# Mutating a minibinder against a lactococcin 972 family bacteriocin

The target was a lactococcin 972 family bacteriocin from Streptomycetaceae, or possibly one domain of it: MRRPPTARQPALRAATGGGVGGDVGGGTWNYRTTAAGLDGKHCYSNYIHPSKKHSASAVMAGGTDKSIANPDVWAKAVVTAGAACTCNAYWGVY

The starting design was a 94-residue minibinder: MNYPPPELFDRNGERVILPKNSIVKSMEYKEDGLVIVFVGVEKEIFVPYSIEYHYKFIANLAEAHENGQISQKDFDKIAMASLSVEDELELKLQ

Folding the sequences together gives this model.
């Protein structure tokens, strides 16, 4: 029987609208959307952990972006899609 | 505007079509990939353990969510599992 590939689980956070962040998983998470004019909107997920390797992921209709960073470096992810699409943001600690 | 159907596949590479409001029945990490089963859907979605397949899978799943084929709650569960696979694969590349 195969064990799950990872013991770490990203916290689930689906952002709607302007979004915010907070202290999660021992680090700081910021997520939001911003207007992108004719391109629709940007969906951001930014995460920093002071002592562990970490990640940020942004997922929005047909697009995904993921950033992995060493301790004390911001992981930043951004996806652009239609303004009516749902911005989904996630973080992870390794 | 017409959205293309999301490209979700079973183990044999055959397209899996999710009805509106589909509900996740189970999700398992198998030896060769992530398997997702939906209530009332005969074919099982299969995503091999490959960063490229998981990138495409998450993007296609986000389109299924925008089309009303799955709930935000089920999308988040599946997306987190898929991101965990990517985490394991990316850590092994380092």
């Amino acid at each position: 029987m195969r064990r799950p590939p990872t013991a770490r689980q990203p916290a689930l956070r689906a952002a709607t609208g302007g979004g915010v962040g907070g202290d999660v998983g021992g680090g700081t998470w910021n997520y939001r959307t911003t207007a992108a004019g004719l391109d629709g909107k940007h969906c951001y997920s930014n995460y920093i952990h002071p002592s562990k390797k970490h990640s940020a992921s942004a997922v929005m209709a047909g697009g995904t972006d993921k950033s992995i960073a060493n301790p004390d470096v911001w992981a930043k992810a951004v996806v652009t899609a239609g303004a009516a699409c749902t911005c989904n943001a996630y973080w992870g600690v390794y | 505007m017409n959205y293309p159907p999301p490209e979700l596949f079973d183990r044999n590479g055959e397209r899996v079509i999710l009805p509106k409001n589909s509900i996740v029945k189970s999700m398992e990490y198998k030896e060769d990939g992530l398997v997702i089963v939906f209530v009332g859907v005969e074919k099982e979605i299969f995503v091999p353990y490959s960063i490229e397949y998981h990138y495409k899978f998450i993007a296609n799943l986000a389109e299924a969510h925008e089309n009303g084929q799955i709930s935000q709650k089920d999308f988040d569960k599946i997306a987190m599992a898929s991101l965990s696979v990517e985490d394991e694969l990316e850590l092994k590349l380092q």

The site was a face of target strands, including S57, V59, T64, K66, N88 and Y90, bordered by loops around A61 and T86 and by the target's N-terminal segment. The binder met it mainly through helices 1 and 2.

Every structure described here, like every gain, loss or unchanged result, was computed rather than measured. Each trial made one binder mutation in the template, meaning the best design so far, and was judged against it.

## Trial 1: L83K

Binder L83, in helix 2, lay against target S57 and Y90, and its backbone hydrogen-bonded to target K66. Lysine was predicted to impair binding severely and was dropped. The variant could not be placed reliably, perhaps because burying a charge beside Y90 was costly.

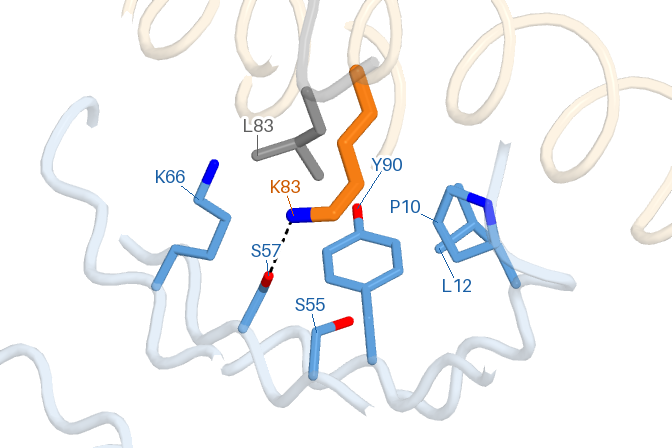
L83K is shown with the old side chain gray, the new one orange and target residues, including S57, K66 and Y90, blue. Dashes in these pictures mark polar contacts in a single prediction; the text goes by what most predictions agree on, which may be fewer bonds.

## Trial 2: I23K

Binder I23 sat in a loop with no consistent target contact. With lysine the design ranked about the same, and the template stood. The new side chain made no lasting contact either, which probably explains the tolerance.

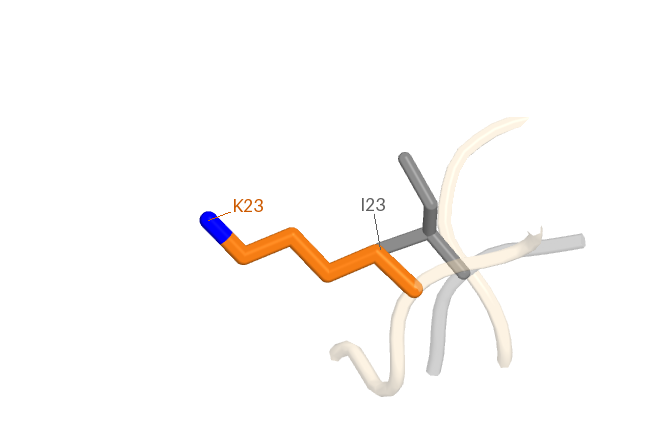
I23K is shown with no target residue near enough to draw.

## Trial 3: Q72F

In helix 2, binder Q72 touched target A14 and hydrogen-bonded to target N88. Phenylalanine left predicted binding essentially unchanged and was not kept. The ring met target A11 instead; elsewhere, binder E86 gained a salt bridge to target K66, and binder H65 lost contact with target T86. These shifts may have offset one another.

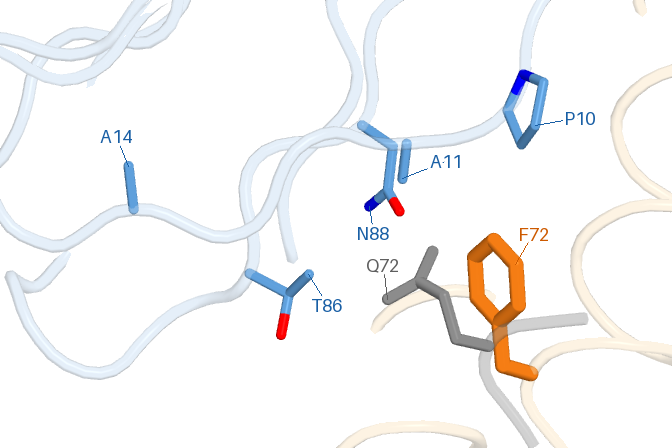
Q72F is shown with target A11, A14, T86 and N88.

## Trial 4: L83W

Tryptophan replaced binder L83, the leucine resting against target S57 and Y90. This design ranked lower, so leucine stayed. No dependable binding geometry emerged. Tryptophan is hydrophobic, but its broad, rigid ring may not have fitted the space.

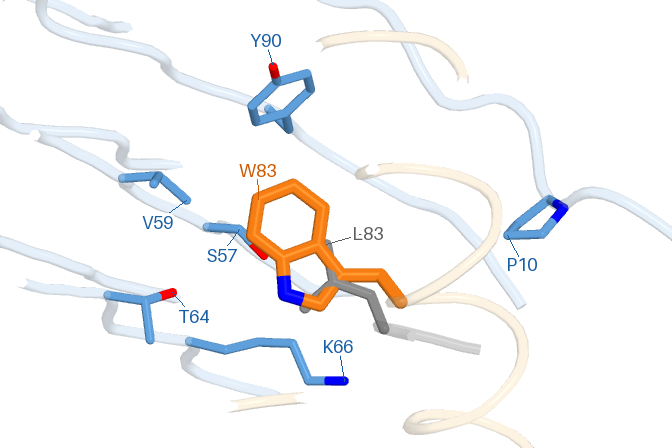
L83W is shown among target S57, V59, K66 and Y90.

## Trial 5: L83A

Alanine cut binder L83, with its contacts to target S57 and Y90, back to a methyl group. The modelled interface deteriorated sharply, and the mutation was discarded. The binder's placement became uncertain, plausibly because too little side chain remained to fill the space. Together, the three substitutions suggested a need for both leucine's size and its nonpolar character.

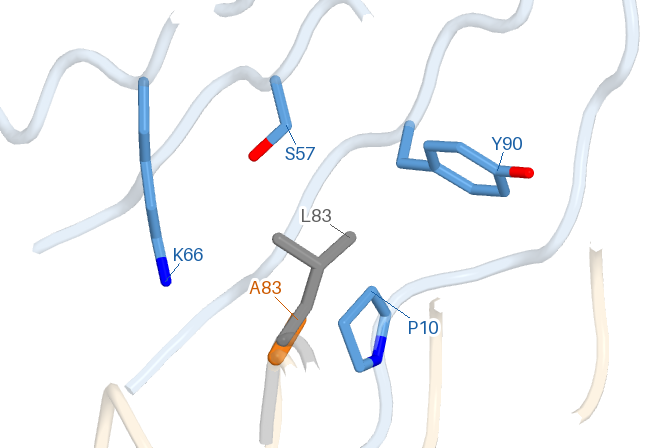
L83A is laid onto the template's pose, beside target S57, K66 and Y90.

## Trial 6: A62R

Binder A62, in helix 1, rested against target loop residue A61. The arginine variant was predicted to bind far worse, leaving the template unchanged. It had no trustworthy pose; a long, charged side chain probably lacked room where helix met loop.

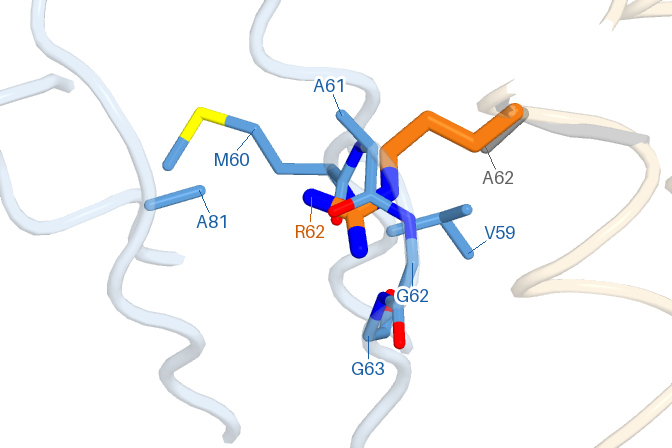
A62R is overlaid on the template's pose, near target V59, M60, A61 and G62.

## Trial 7: A62M

Methionine, flexible and uncharged, replaced the same binder alanine opposite target A61. The design ranked far lower, and alanine remained. Again the complex could not be modelled with confidence. Since charged and nonpolar replacements both fared badly, size was the likelier obstacle.

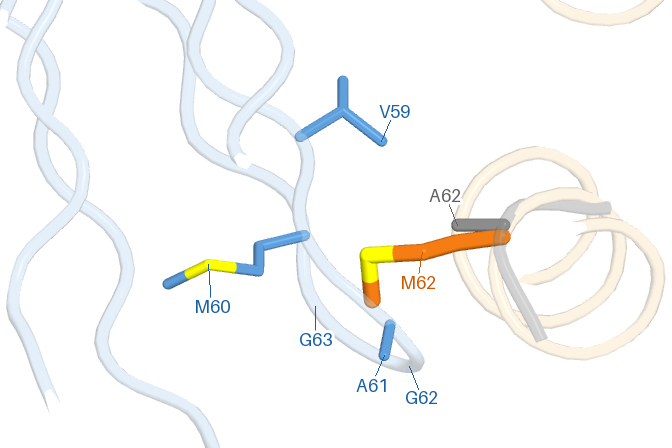
A62M is superimposed on the template's pose, with target V59 through G63.

## Trial 8: E63M

Binder E63, next along helix 1, contacted target A61 and G62. Methionine was predicted to improve binding, and this design became the template. It touched the same residues, so the contacts alone did not explain the gain. Those target residues offer no positive charge to compensate a partly buried glutamate, and a nonpolar side chain may have covered them at lower cost.

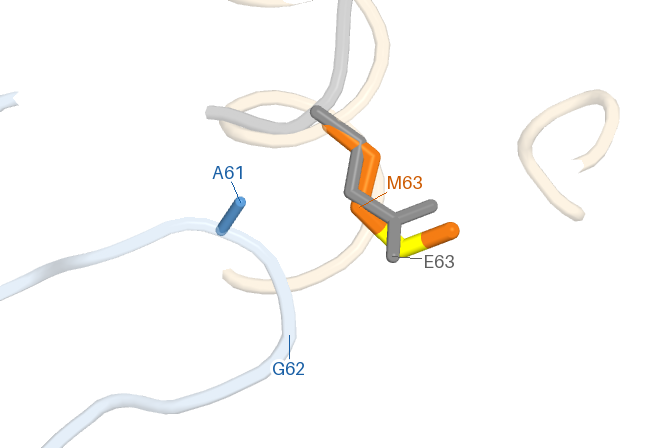
E63M is shown beside target A61 and G62.

## Trial 9: I58L

In helix 1, binder I58 made a hydrophobic contact with target V59. With leucine the modelled interface improved, and I58L joined E63M in the template. L58 retained target V59 and also reached target T64. Leucine branches farther from the backbone than isoleucine and generally suits helices better; either property could have helped.

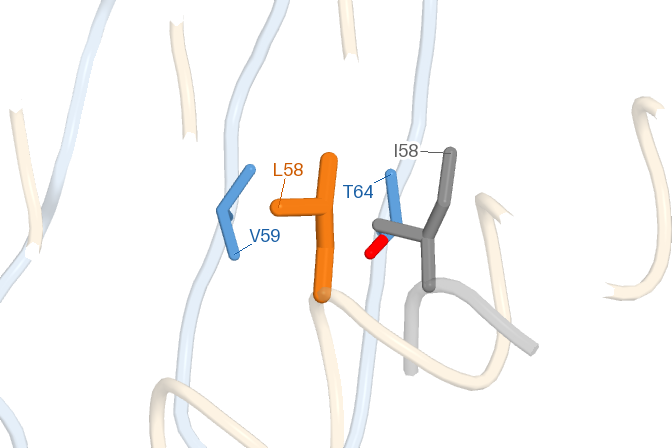
I58L is shown with target V59 and T64.

## Trial 10: F75D

The ring of binder F75, in helix 2, lay against target V59 and N88. Aspartate was predicted to impair binding greatly and was rejected. No reliable arrangement of the complex was found. The mutation likely removed hydrophobic cover from target V59 while putting a charge beside it.

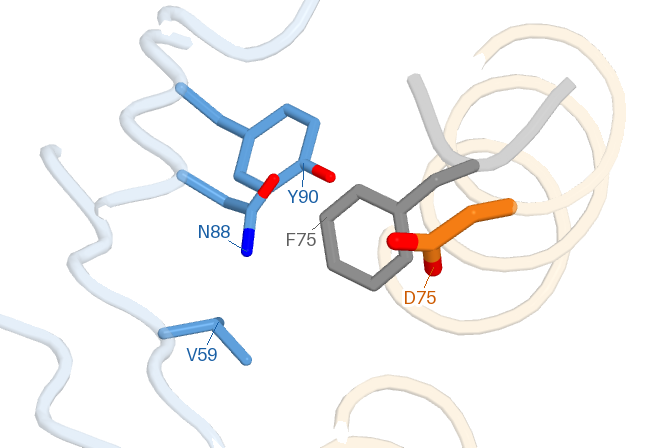
F75D is shown near target V59, N88 and Y90.

## Trial 11: E86L

Binder E86, in helix 2, only grazed target K66. The leucine variant ranked higher and became the template. L86 settled against that lysine, whose long hydrocarbon stem may have suited a nonpolar neighbour. Binder D87 also gained a salt bridge to target R8, and binder Y49 and E88 met target M1, while binder L83 lost its backbone hydrogen bond to target K66. The benefit may therefore have come partly from this wider adjustment.

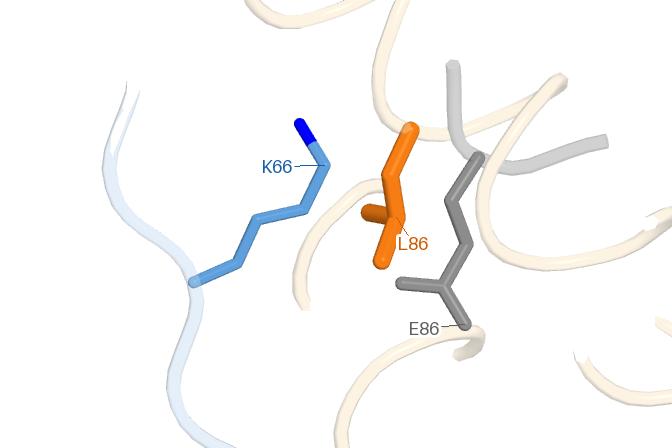
E86L is shown beside target K66.

## Trial 12: Y3V

In the current template, binder loop residue Y3 touched target A61 and C85. Valine made little difference to predicted binding and was not adopted. It held no persistent target contact, although binder E66 gained packing against target T86. The tyrosine's contribution was apparently small or readily replaced.

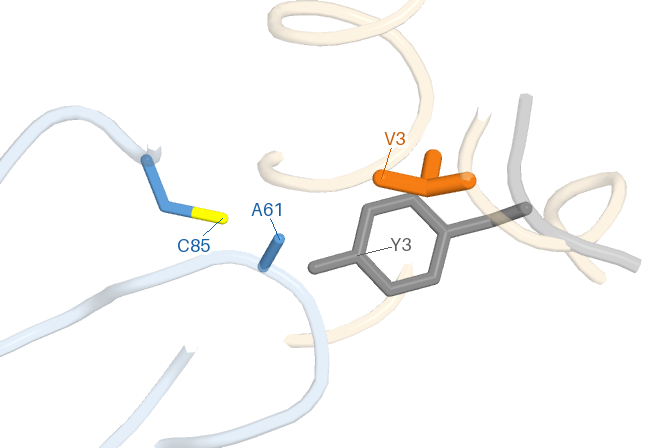
Y3V is shown with target A61 and C85.

## Trial 13: H65Q

Binder H65, in helix 1, leaned against target T86. The glutamine variant ranked about level with the template, so histidine stayed. Q65 preserved that contact and added a hydrogen bond to target N88. Such a bond may bring little net benefit when both partners must give up bonds to water.

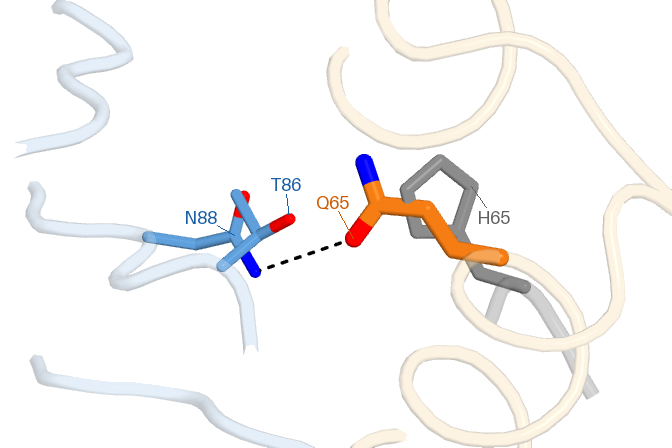
H65Q is shown next to target T86 and N88.

## Trial 14: Y3F

Phenylalanine removed the hydroxyl from binder Y3, which contacted target A61 and C85. The modelled interface held steady, and the template was retained. The ring kept both contacts. Elsewhere, target R3 gained a hydrogen bond with the backbone of binder S84 and a salt bridge with binder E88, while binder Y49 and E88 lost target M1. Taken with Y3V, this suggested that neither hydroxyl nor ring was essential.

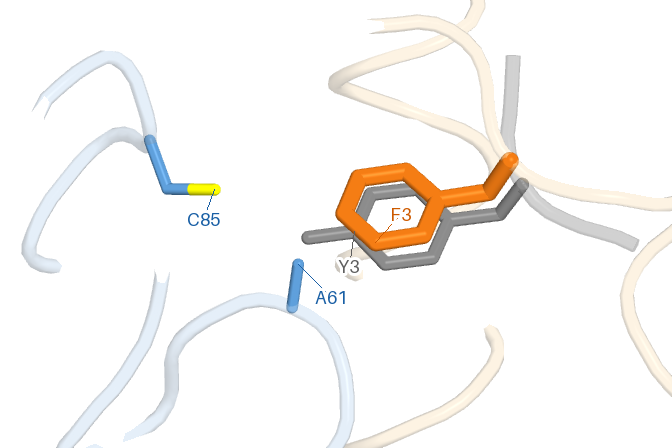
Y3F is shown alongside target A61 and C85.

## Trial 15: E31M

Binder loop residue E31 formed a salt bridge with target R2. The methionine variant was predicted to bind about equally well and was not carried forward. M31 had no stable target contact, but binder E88 paired with target R2 while leaving target M1. That substitute salt bridge may have compensated.

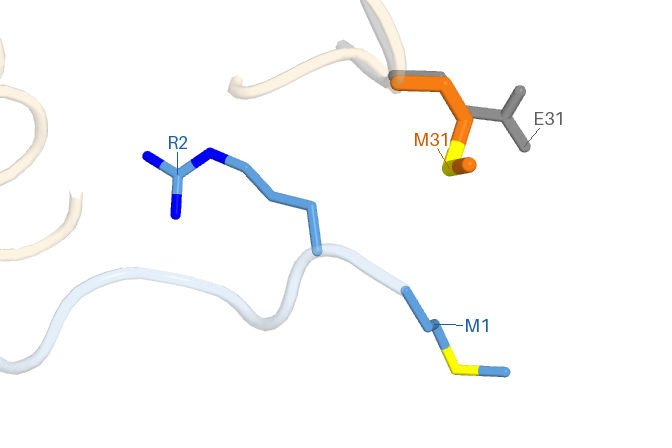
E31M is shown with target M1 and R2.

## Trial 16: Y29D

Y29, on the binder's first strand, lay against target R3 and P4. Aspartate left the ranking much as it was, and tyrosine remained in the template. D29 kept no regular contact with the target, suggesting that this packing against the possibly mobile N-terminal segment contributed little.

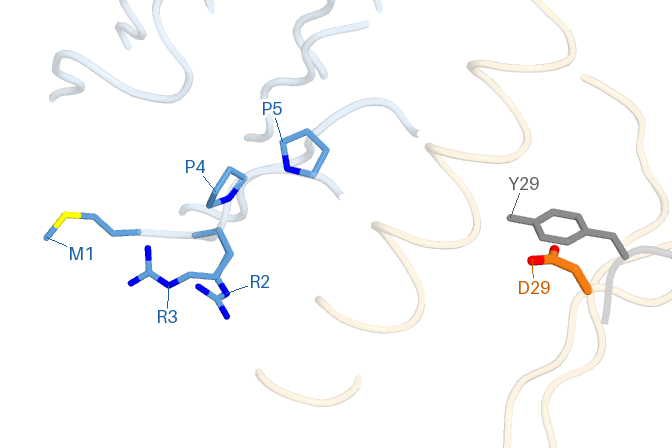
Y29D is shown near target M1 through P5.

## The best design and what the target wants

The best design combined I58L, E63M and E86L: MNYPPPELFDRNGERVILPKNSIVKSMEYKEDGLVIVFVGVEKEIFVPYSIEYHYKFLANLAMAHENGQISQKDFDKIAMASLSVLDELELKLQ

It ranked far higher than the start, and its interface was predicted with confidence.

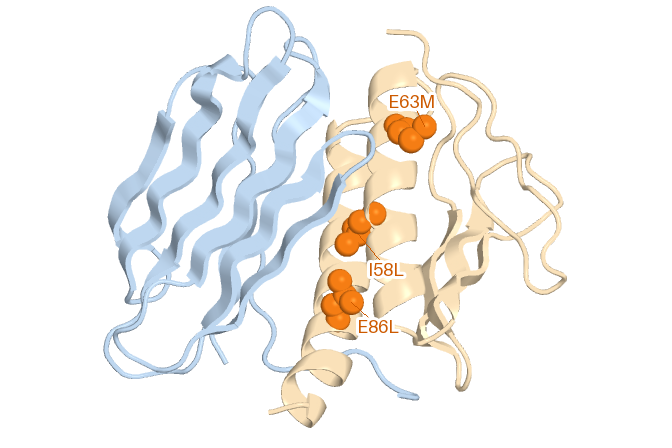
The whole final complex is shown with the target pale blue, the binder pale orange and the side chains changed by I58L, E63M and E86L as orange spheres.

The predictions favored two binder helices presenting well-fitted nonpolar side chains. On helix 1, that meant leucine at 58 against target V59 and T64, a small alanine at 62, and methionine at 63 over target A61 and G62. On helix 2, it meant phenylalanine at 75 against target V59 and N88, leucine at 83 against target S57, K66 and Y90, and leucine at 86 beside target K66.

Polar contacts surrounded this core, linking binder E66 to target T86, binder D76 to target Y90, and binder D87 to target R8, K66 and Y94, though no trial tested those positions. Binder positions 3, 23, 29, 31, 65 and 72 tolerated the substitutions tried without clear benefit. Above all, the predictions favored avoiding bulk at binder position 62, aspartate at 75, and a charged, much larger or much smaller side chain at 83.